# A minibinder against a Caulobacteraceae heme oxygenase

The target is a biliverdin-producing heme oxygenase from Caulobacteraceae, possibly one domain of it: MSQPAIIEALREATGEAHKALETDIDLFGRVAETDSRRDLVARFHRLHAAVEPAVEPWLKDMPGLEFSQRRRAEGIAQDLSDLGGRPLTTRPPHVASAAEALGWWYVLEGSSLGGRVIHRTLLGQGKDLLGLSFLHPYGADTGDWWRRFVEVLDASDRREPKARPDVLAGGVAGFRYAHEVLCGD

The starting binder has 63 residues: MKRKLKKNVEITQEEYDIFVKRLSKPDIFSGEPLYEEFGKLGLTDENIEEMVLEMAEEARKRQ

Structure prediction before any mutation:
């Protein structure tokens, strides 16, 4: 029996951790009020500011990825500043390989898809969108940036099929880390 | 039957209804499988936006 595509394997391997995060995040409730919105955006900034430097040594030169154009920490810092919030730091995660880094990035990059849906939903409801630009960092190009990331995953998996377990481990670790940062305390 | 979206993209009414239902409960990390399904139907990012905005406007009018 042939192996599933790496994206399918990631989806399955991370499903439990992903569901736990989505159950606890309460995104619509937290963005509805200024203080909770500020806190949520601060936590998203903390997440990106910690993970991006941890994966960058592995991902910055990865063919087809264009990692420097995917970084969002500065944009989220601007959103946070617009809300009157202050950045907080956390200990960066340990990322030991390019394969693990791809799994971690799957978690963060995937958030742009749901974020876009949420941002457009709030816009259509006439809601105040202050500090929420981070929810759709690619705008109309969101699907294109995602498909190109999936192509990088596929190419990496073909190039180094024995590294697949590390990609999956990175995805699981990434969701667990995001859960603690976004929902902890 | 087909519904016509911007840029002359067409989908069946059944497909449209399925996507509207799935868009009714968006979560920030749940969008990945949805975008893959949209791509398979040839939906552009503009089509996704138009469907989401239509859905949000219809929900607001029912209040």
């Amino acid at each position: 029996m042939s192996q599933p595509a790496i994206i399918e394997a990631l989806r399955e391997a991370t499903g439990e951790a992903h569901k736990a995060l989505e159950t606890d995040i309460d995104l619509f409730g937290r963005v509805a009020e200024t203080d909770s919105r500020r806190d949520l955006v601060a936590r998203f900034h903390r997440l990106h500011a910690a993970v991006e430097p941890a994966v960058e040594p592995w991902l910055k030169d990865m063919p087809g990825l264009e990692f420097s154009q995917r970084r969002r920490a500065e944009g989220i810092a601007q959103d946070l500043s617009d809300l009157g919030g202050r950045p907080l730091t956390t200990r960066p995660p340990h990322v030991a390989s390019a394969a693990e880094a791809l799994g971690w990035w799957y978690v963060l990059e995937g958030s742009s898809l749901g974020g876009r849906v949420i941002h457009r939903t709030l816009l259509g409801q006439g809601k105040d969108l202050l500090g929420l630009s981070f929810l759709h960092p690619y705008g109309a190009d969101t699907g294109d940036w995602w498909r190109r990331f999936v192509e990088v995953l596929d190419a990496s998996d073909r190039r180094e099929p024995k590294a697949r377990p590390d990609v999956l481990a990175g995805g699981v670790a990434g969701f667990r880390y995001a859960h603690e940062v976004l929902c902890g305390d | 039957m087909k519904r016509k979206l911007k840029k002359n993209v067409e989908i069946t009414q059944e497909e449209y209804d399925i996507f509207v239902k799935r868009l009714s409960k968006p979560d920030i990390f749940s969008g990945e499988p949805l975008y893959e399904e949209f791509g398979k139907l040839g939906l552009t990012d503009e089509n996704i936006e138009e469907m989401v905005l239509e859905m949000a406007e219809e929900a607001r009018k029912r209040q």

The target site is mostly helical. It includes hydrophobic residues such as Leu21, Phe44 and Ile118, the charged Arg11, Glu22, Arg116 and Arg120, and several glycines. All structures and binding effects here are computed, not measured, and may be mistaken.

Each mutant is built on and compared with the reference, the best design so far. Substitutions are always in the binder. The first reference is the starting design, which has no reliable placement on the target.

## Helices 2 and 3 and the adjoining loops

The first mutant has leucine in place of Tyr35 in helix 2, with glutamate in place of Asp45 and proline in place of Glu49 in helix 3. None of the old residues has a known partner. The combination is predicted to weaken binding, and the placement stays uncertain. Proline can disrupt a helix, but its share cannot be separated out.

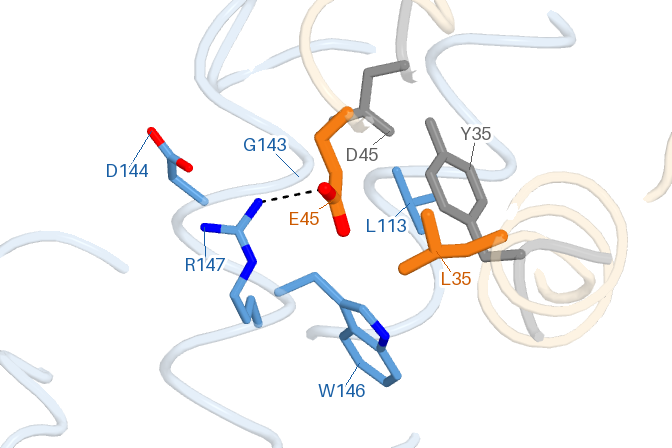
Glu45 and Leu35 with target Leu113, Gly143 and Trp146, the old binder overlaid on the new pose (old side chains gray, new orange, target blue). Dashes in these pictures mark polar contacts in a single prediction; the text follows the consensus of the predictions, so the two can differ.

Next comes leucine in place of Asp45, whose contacts are undefined. Predicted binding is essentially unchanged. Trading the charge for a hydrocarbon does not settle the binder on the target.

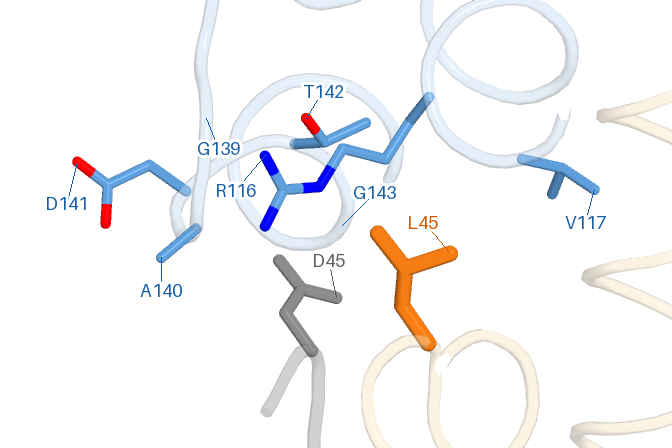
Leucine in place of Asp45, with target Arg116, Ala140 and Thr142.

Valine in place of the loop residue Phe29 comes with proline in place of Asp45 and aspartate in place of Glu57, both in helix 3. None has an assignable contact. This set is predicted to weaken binding. With no trustworthy pose, the cause stays open.

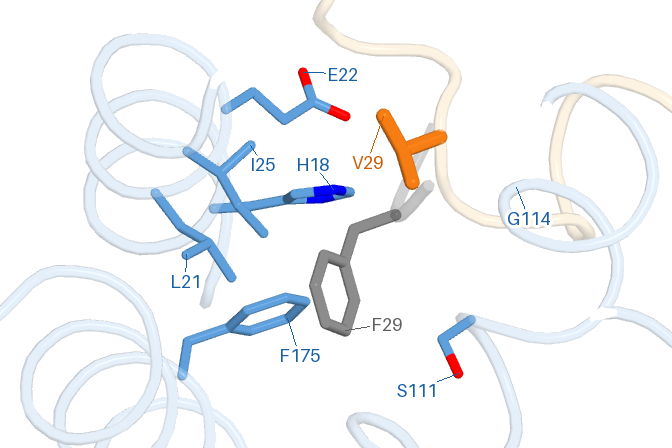
Valine in place of Phe29, with target His18, Leu21 and Phe175.

Aspartate goes in place of Val52, a helix 3 residue with no established partner. Weaker binding is predicted, and the pose remains unresolved. The charge may intrude on a surface better kept nonpolar.

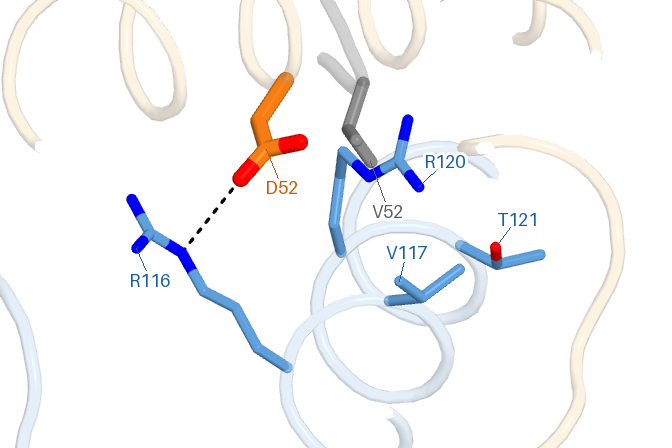
Aspartate in place of Val52, with target Val117, Arg120 and Thr121.

Another mutant carries only isoleucine in place of Phe29, whose surroundings are still unknown. It is predicted to weaken binding. No contacts explain this, though a branched side chain may be a poor stand-in for the large, flat ring.

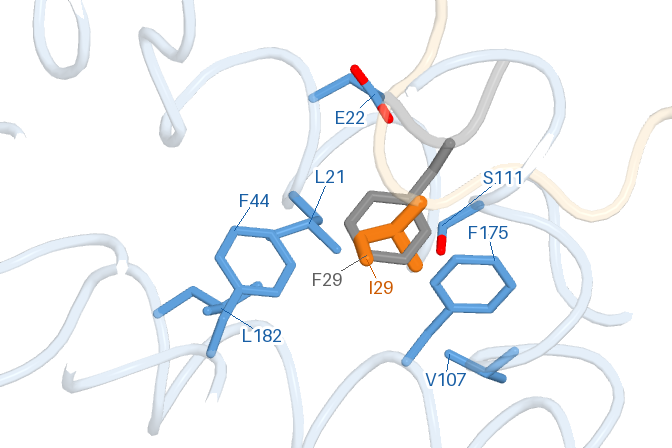
Isoleucine in place of Phe29, with target Leu21, Val107 and Phe175.

In helix 3, leucine goes in place of Ala56, which has no defined contacts. The prediction stays about level, and the added bulk brings no dependable pose.

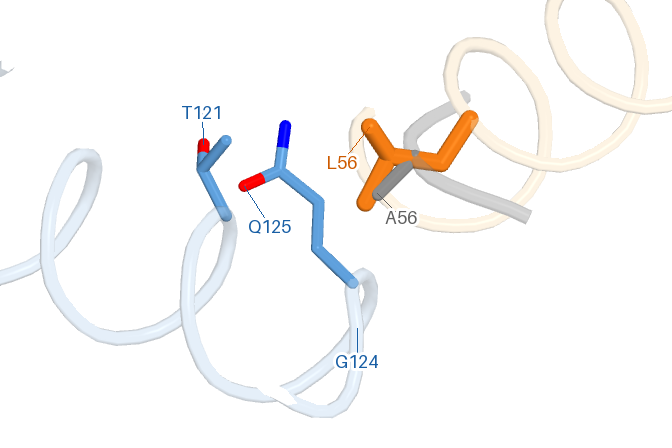
Leucine in place of Ala56, with target Thr121, Gly124 and Gln125.

Leucine in place of Tyr35 now appears alone, the tyrosine's partners still undefined. The substitution is predicted to weaken binding. The complex remains uncertain, but the ring or its hydroxyl apparently supplies something leucine lacks.

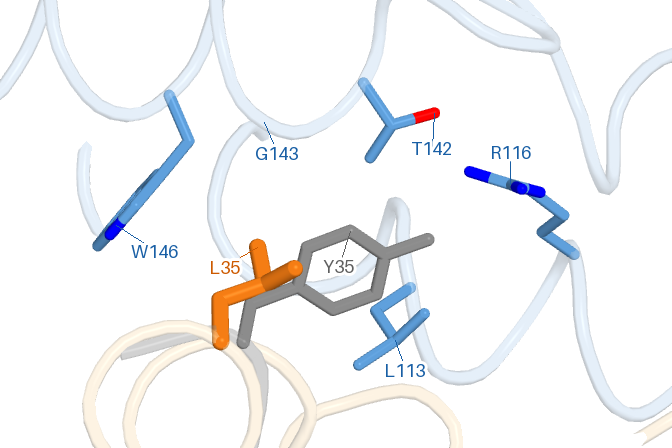
Leucine in place of Tyr35, with target Leu113, Gly143 and Trp146.

Between helices 2 and 3, lysine goes in place of Leu43, which has no known contact. Binding is predicted to weaken, again without a credible pose. One possibility is that the leucine supports the binder's own fold.

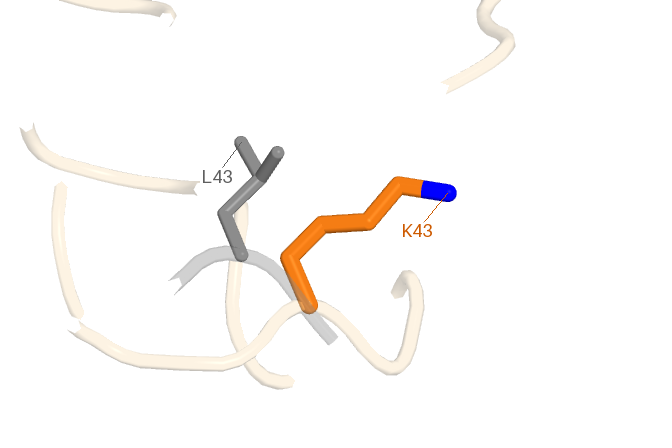
Lysine in place of Leu43, with no target residue near enough to draw.

## The loop before helix 2 and the face of helix 3

Leucine goes in place of Ile28, a loop residue with no assigned partners. This is predicted to strengthen binding, and the mutant becomes the reference. The binder now has a well-defined pose. Leu28 lies against target Leu27, Phe44, Ser111 and Ile118, and makes a backbone hydrogen bond to target Glu22. The two side chains are isomers, so shape is the likely reason: leucine branches farther from the backbone and may enter this largely hydrophobic pocket more easily.

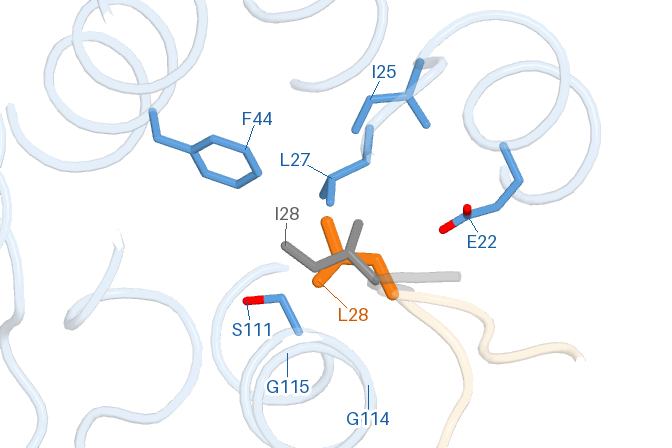
Leucine in place of Ile28, with target Glu22, Leu27, Phe44 and Ser111.

Lysine goes in place of Leu53, which rests on target Leu123 from helix 3. The model predicts weaker binding, and the pose becomes unreliable. Lysine probably spoils a hydrophobic contact while bringing positive charge near target Arg120.

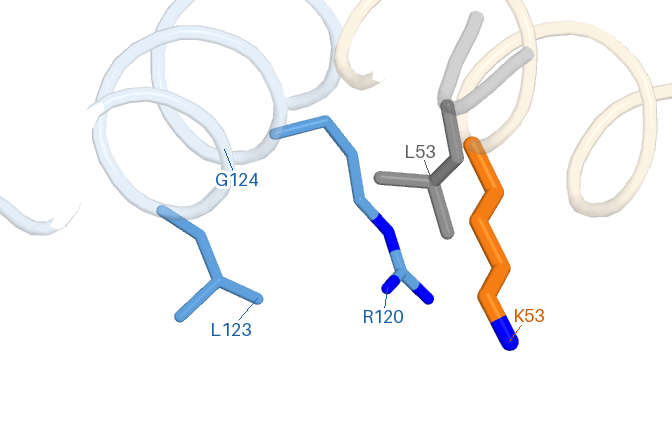
Lysine in place of Leu53, with target Arg120, Leu123 and Gly124.

The next mutant combines phenylalanine in place of Ser30, aspartate in place of Glu32 and glutamine in place of Glu49. Ser30, in the loop, touches target His18. Glu32, in helix 2, forms a salt bridge with target Arg11, hydrogen-bonds to target Tyr106, and packs against it and target Ile7 and Trp146. Glu49 pairs with target Arg116 and Arg120. Together the substitutions are predicted to weaken binding greatly, and no firm pose survives. Crowding at position 30 and lost charge at 49 are plausible causes, though neither is isolated.

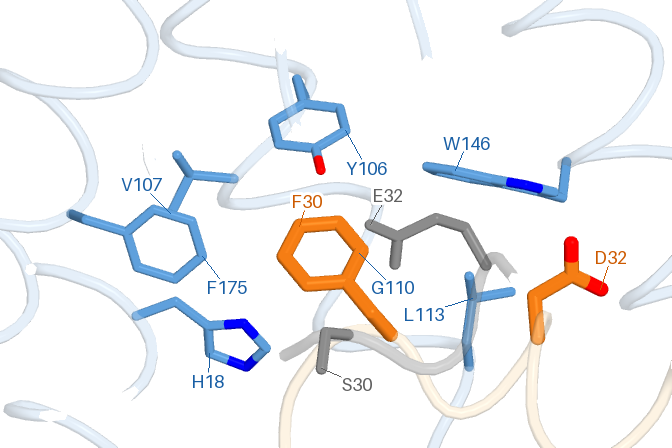
Phenylalanine in place of Ser30 and aspartate in place of Glu32, with target His18, Tyr106 and Trp146.

Glycine in place of Ser30 removes the side chain that touches target His18. Stronger binding is predicted, making this the reference. Gly30 only grazes target His18 and Glu22, but the binder's Phe29 now packs against both and gains a backbone hydrogen bond to His18. Meanwhile, binder Asp27 loses its hydrogen bond to His18, Leu28 leaves target Leu27, and Phe29 leaves target Phe44. Glycine's small size and backbone freedom probably let the loop reseat itself.

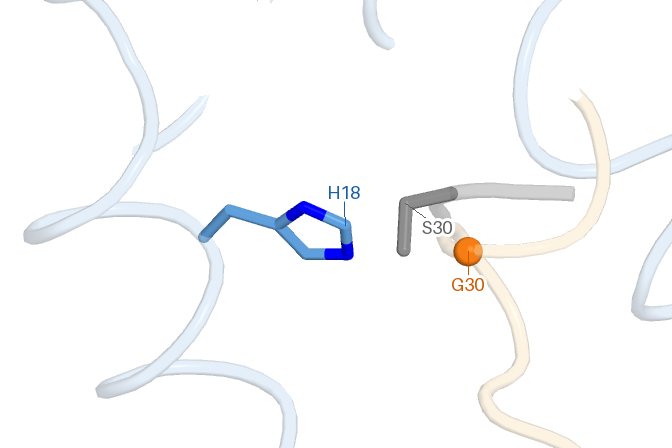
Glycine in place of Ser30, with target His18.

## Helix 2 and the contacts on either side

Phenylalanine goes in place of Glu36, which forms a salt bridge from helix 2 to target Arg11. The substitution is predicted to weaken binding sharply, leaving the binder's placement in doubt. A neutral ring cannot pair with the arginine's charge, which suggests that this bridge is an anchor.

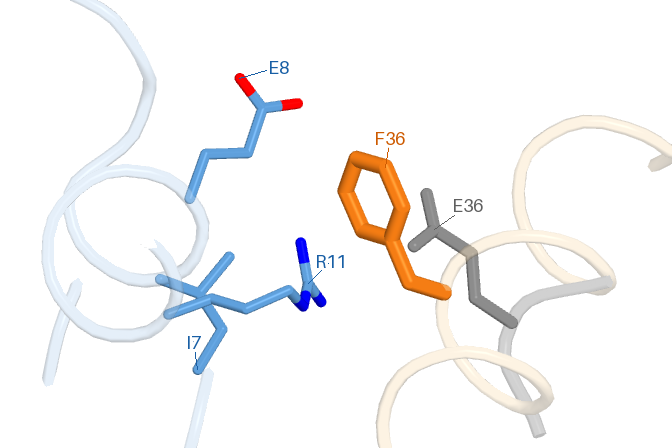
Phenylalanine in place of Glu36, with target Ile7, Glu8 and Arg11.

Valine in place of Phe29 is joined by lysine in place of Glu32 and threonine in place of Ala56. Phe29 nestles among target His18, Leu21, Glu22, Val107, Ser111, Phe175 and Leu182. Glu32 pairs with target Arg11 and touches target Leu113 and Trp146, while Ala56 meets target Thr121 and Gly124. Predicted binding is much weaker, with no dependable pose. Valine may underfill the pocket and lysine may repel Arg11, but the effects cannot be told apart.

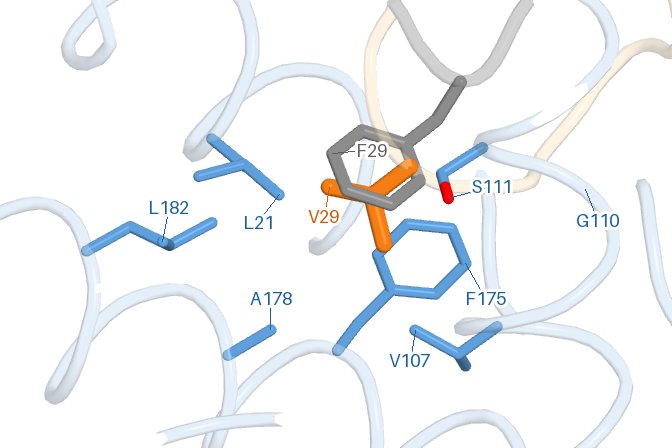
Valine in place of Phe29, with target Leu21, Val107, Phe175 and Leu182.

Alanine in place of Gly31 comes with aspartate in place of both Glu32 and Glu49. Gly31, in helix 2, only brushes target Leu113 and Gly114. Glu32 bridges to target Arg11, and Glu49 to target Arg116 and Arg120. The trio is predicted to strengthen binding and is kept as the reference.

Ala31 packs against target Leu113, which Asp32 no longer touches, and both aspartates retain the salt bridges. Binder Asp45 gains contact with target Arg116 and Thr142, while the backbone hydrogen bond to target His18 passes from Phe29 to Gly30. Added packing with preserved charge may explain the gain, though no single substitution can claim it. Aspartate at 32 is evidently tolerable here, which casts suspicion on its companions in the earlier Phe30 mutant.

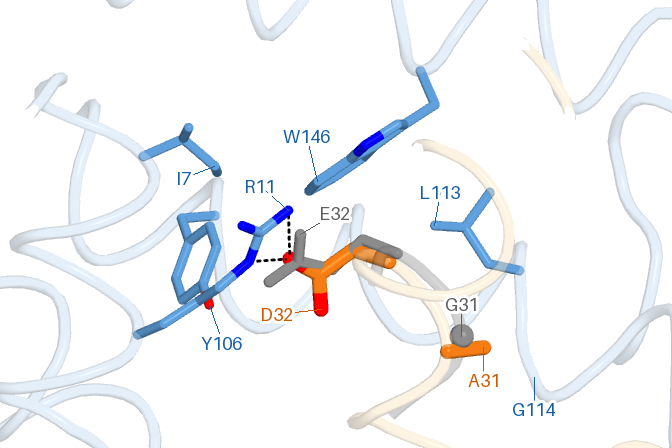
Aspartate in place of Glu32 and alanine in place of Gly31, with target Arg11, Leu113 and Trp146.

Isoleucine goes in place of Pro26, a loop residue lying against target Phe28, Val117 and Ile118. This is predicted to strengthen binding, and the reference moves to this mutant. Ile26 keeps the Val117 and Ile118 contacts but not the one with Phe28. Binder Phe29 takes back the hydrogen bond to target His18 from Gly30, and binder Glu57 reaches target Gly124. Binder Tyr35 and Asp45 lose their packing against target Thr142 and Arg116, respectively. The contacts give no clear explanation, though removing proline's constraint may ease the loop's fit.

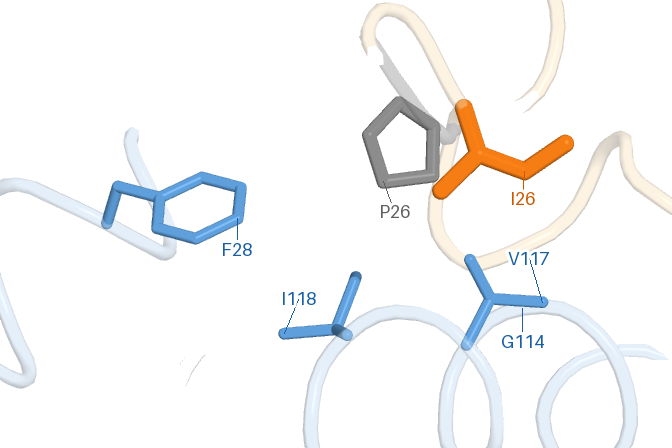
Isoleucine in place of Pro26, with target Phe28, Val117 and Ile118.

## The whole interface

The best design carries Ile26, Leu28, Gly30, Ala31, Asp32 and Asp49. It has a confidently modelled interface and is predicted to bind far more strongly than the start.

Its sequence is: MKRKLKKNVEITQEEYDIFVKRLSKIDLFGADPLYEEFGKLGLTDENIDEMVLEMAEEARKRQ

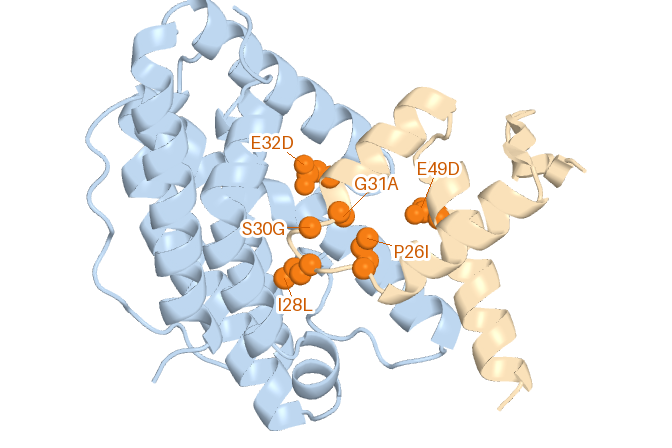
The final complex, with the target pale blue, the binder pale orange and side chains that differ from the start as orange spheres.

The predictions favor a hydrophobic binder loop: isoleucine at 26 against target Val117 and Ile118, leucine at 28 by target Phe44, and phenylalanine at 29 among target Leu21, Val107 and Phe175. Small residues follow, glycine at 30 and, with less direct support, alanine at 31. Tyrosine at 35 covers target Leu113 and Gly143.

The models also favor acids at binder positions 32 and 36 for target Arg11, and at 49 for target Arg116. Along helix 3, nonpolar Val52, Leu53 and Ala56 cover the target surface from Arg120 to Gly124.

The predictions argue against isoleucine at 28 or 29, leucine at 35, phenylalanine at 36, lysine at 43 or 53, and aspartate at 52. Valine at 29, bulk at 30, lysine at 32 and loss of the acid at 49 also look unfavorable, though they appear only in combination with other substitutions.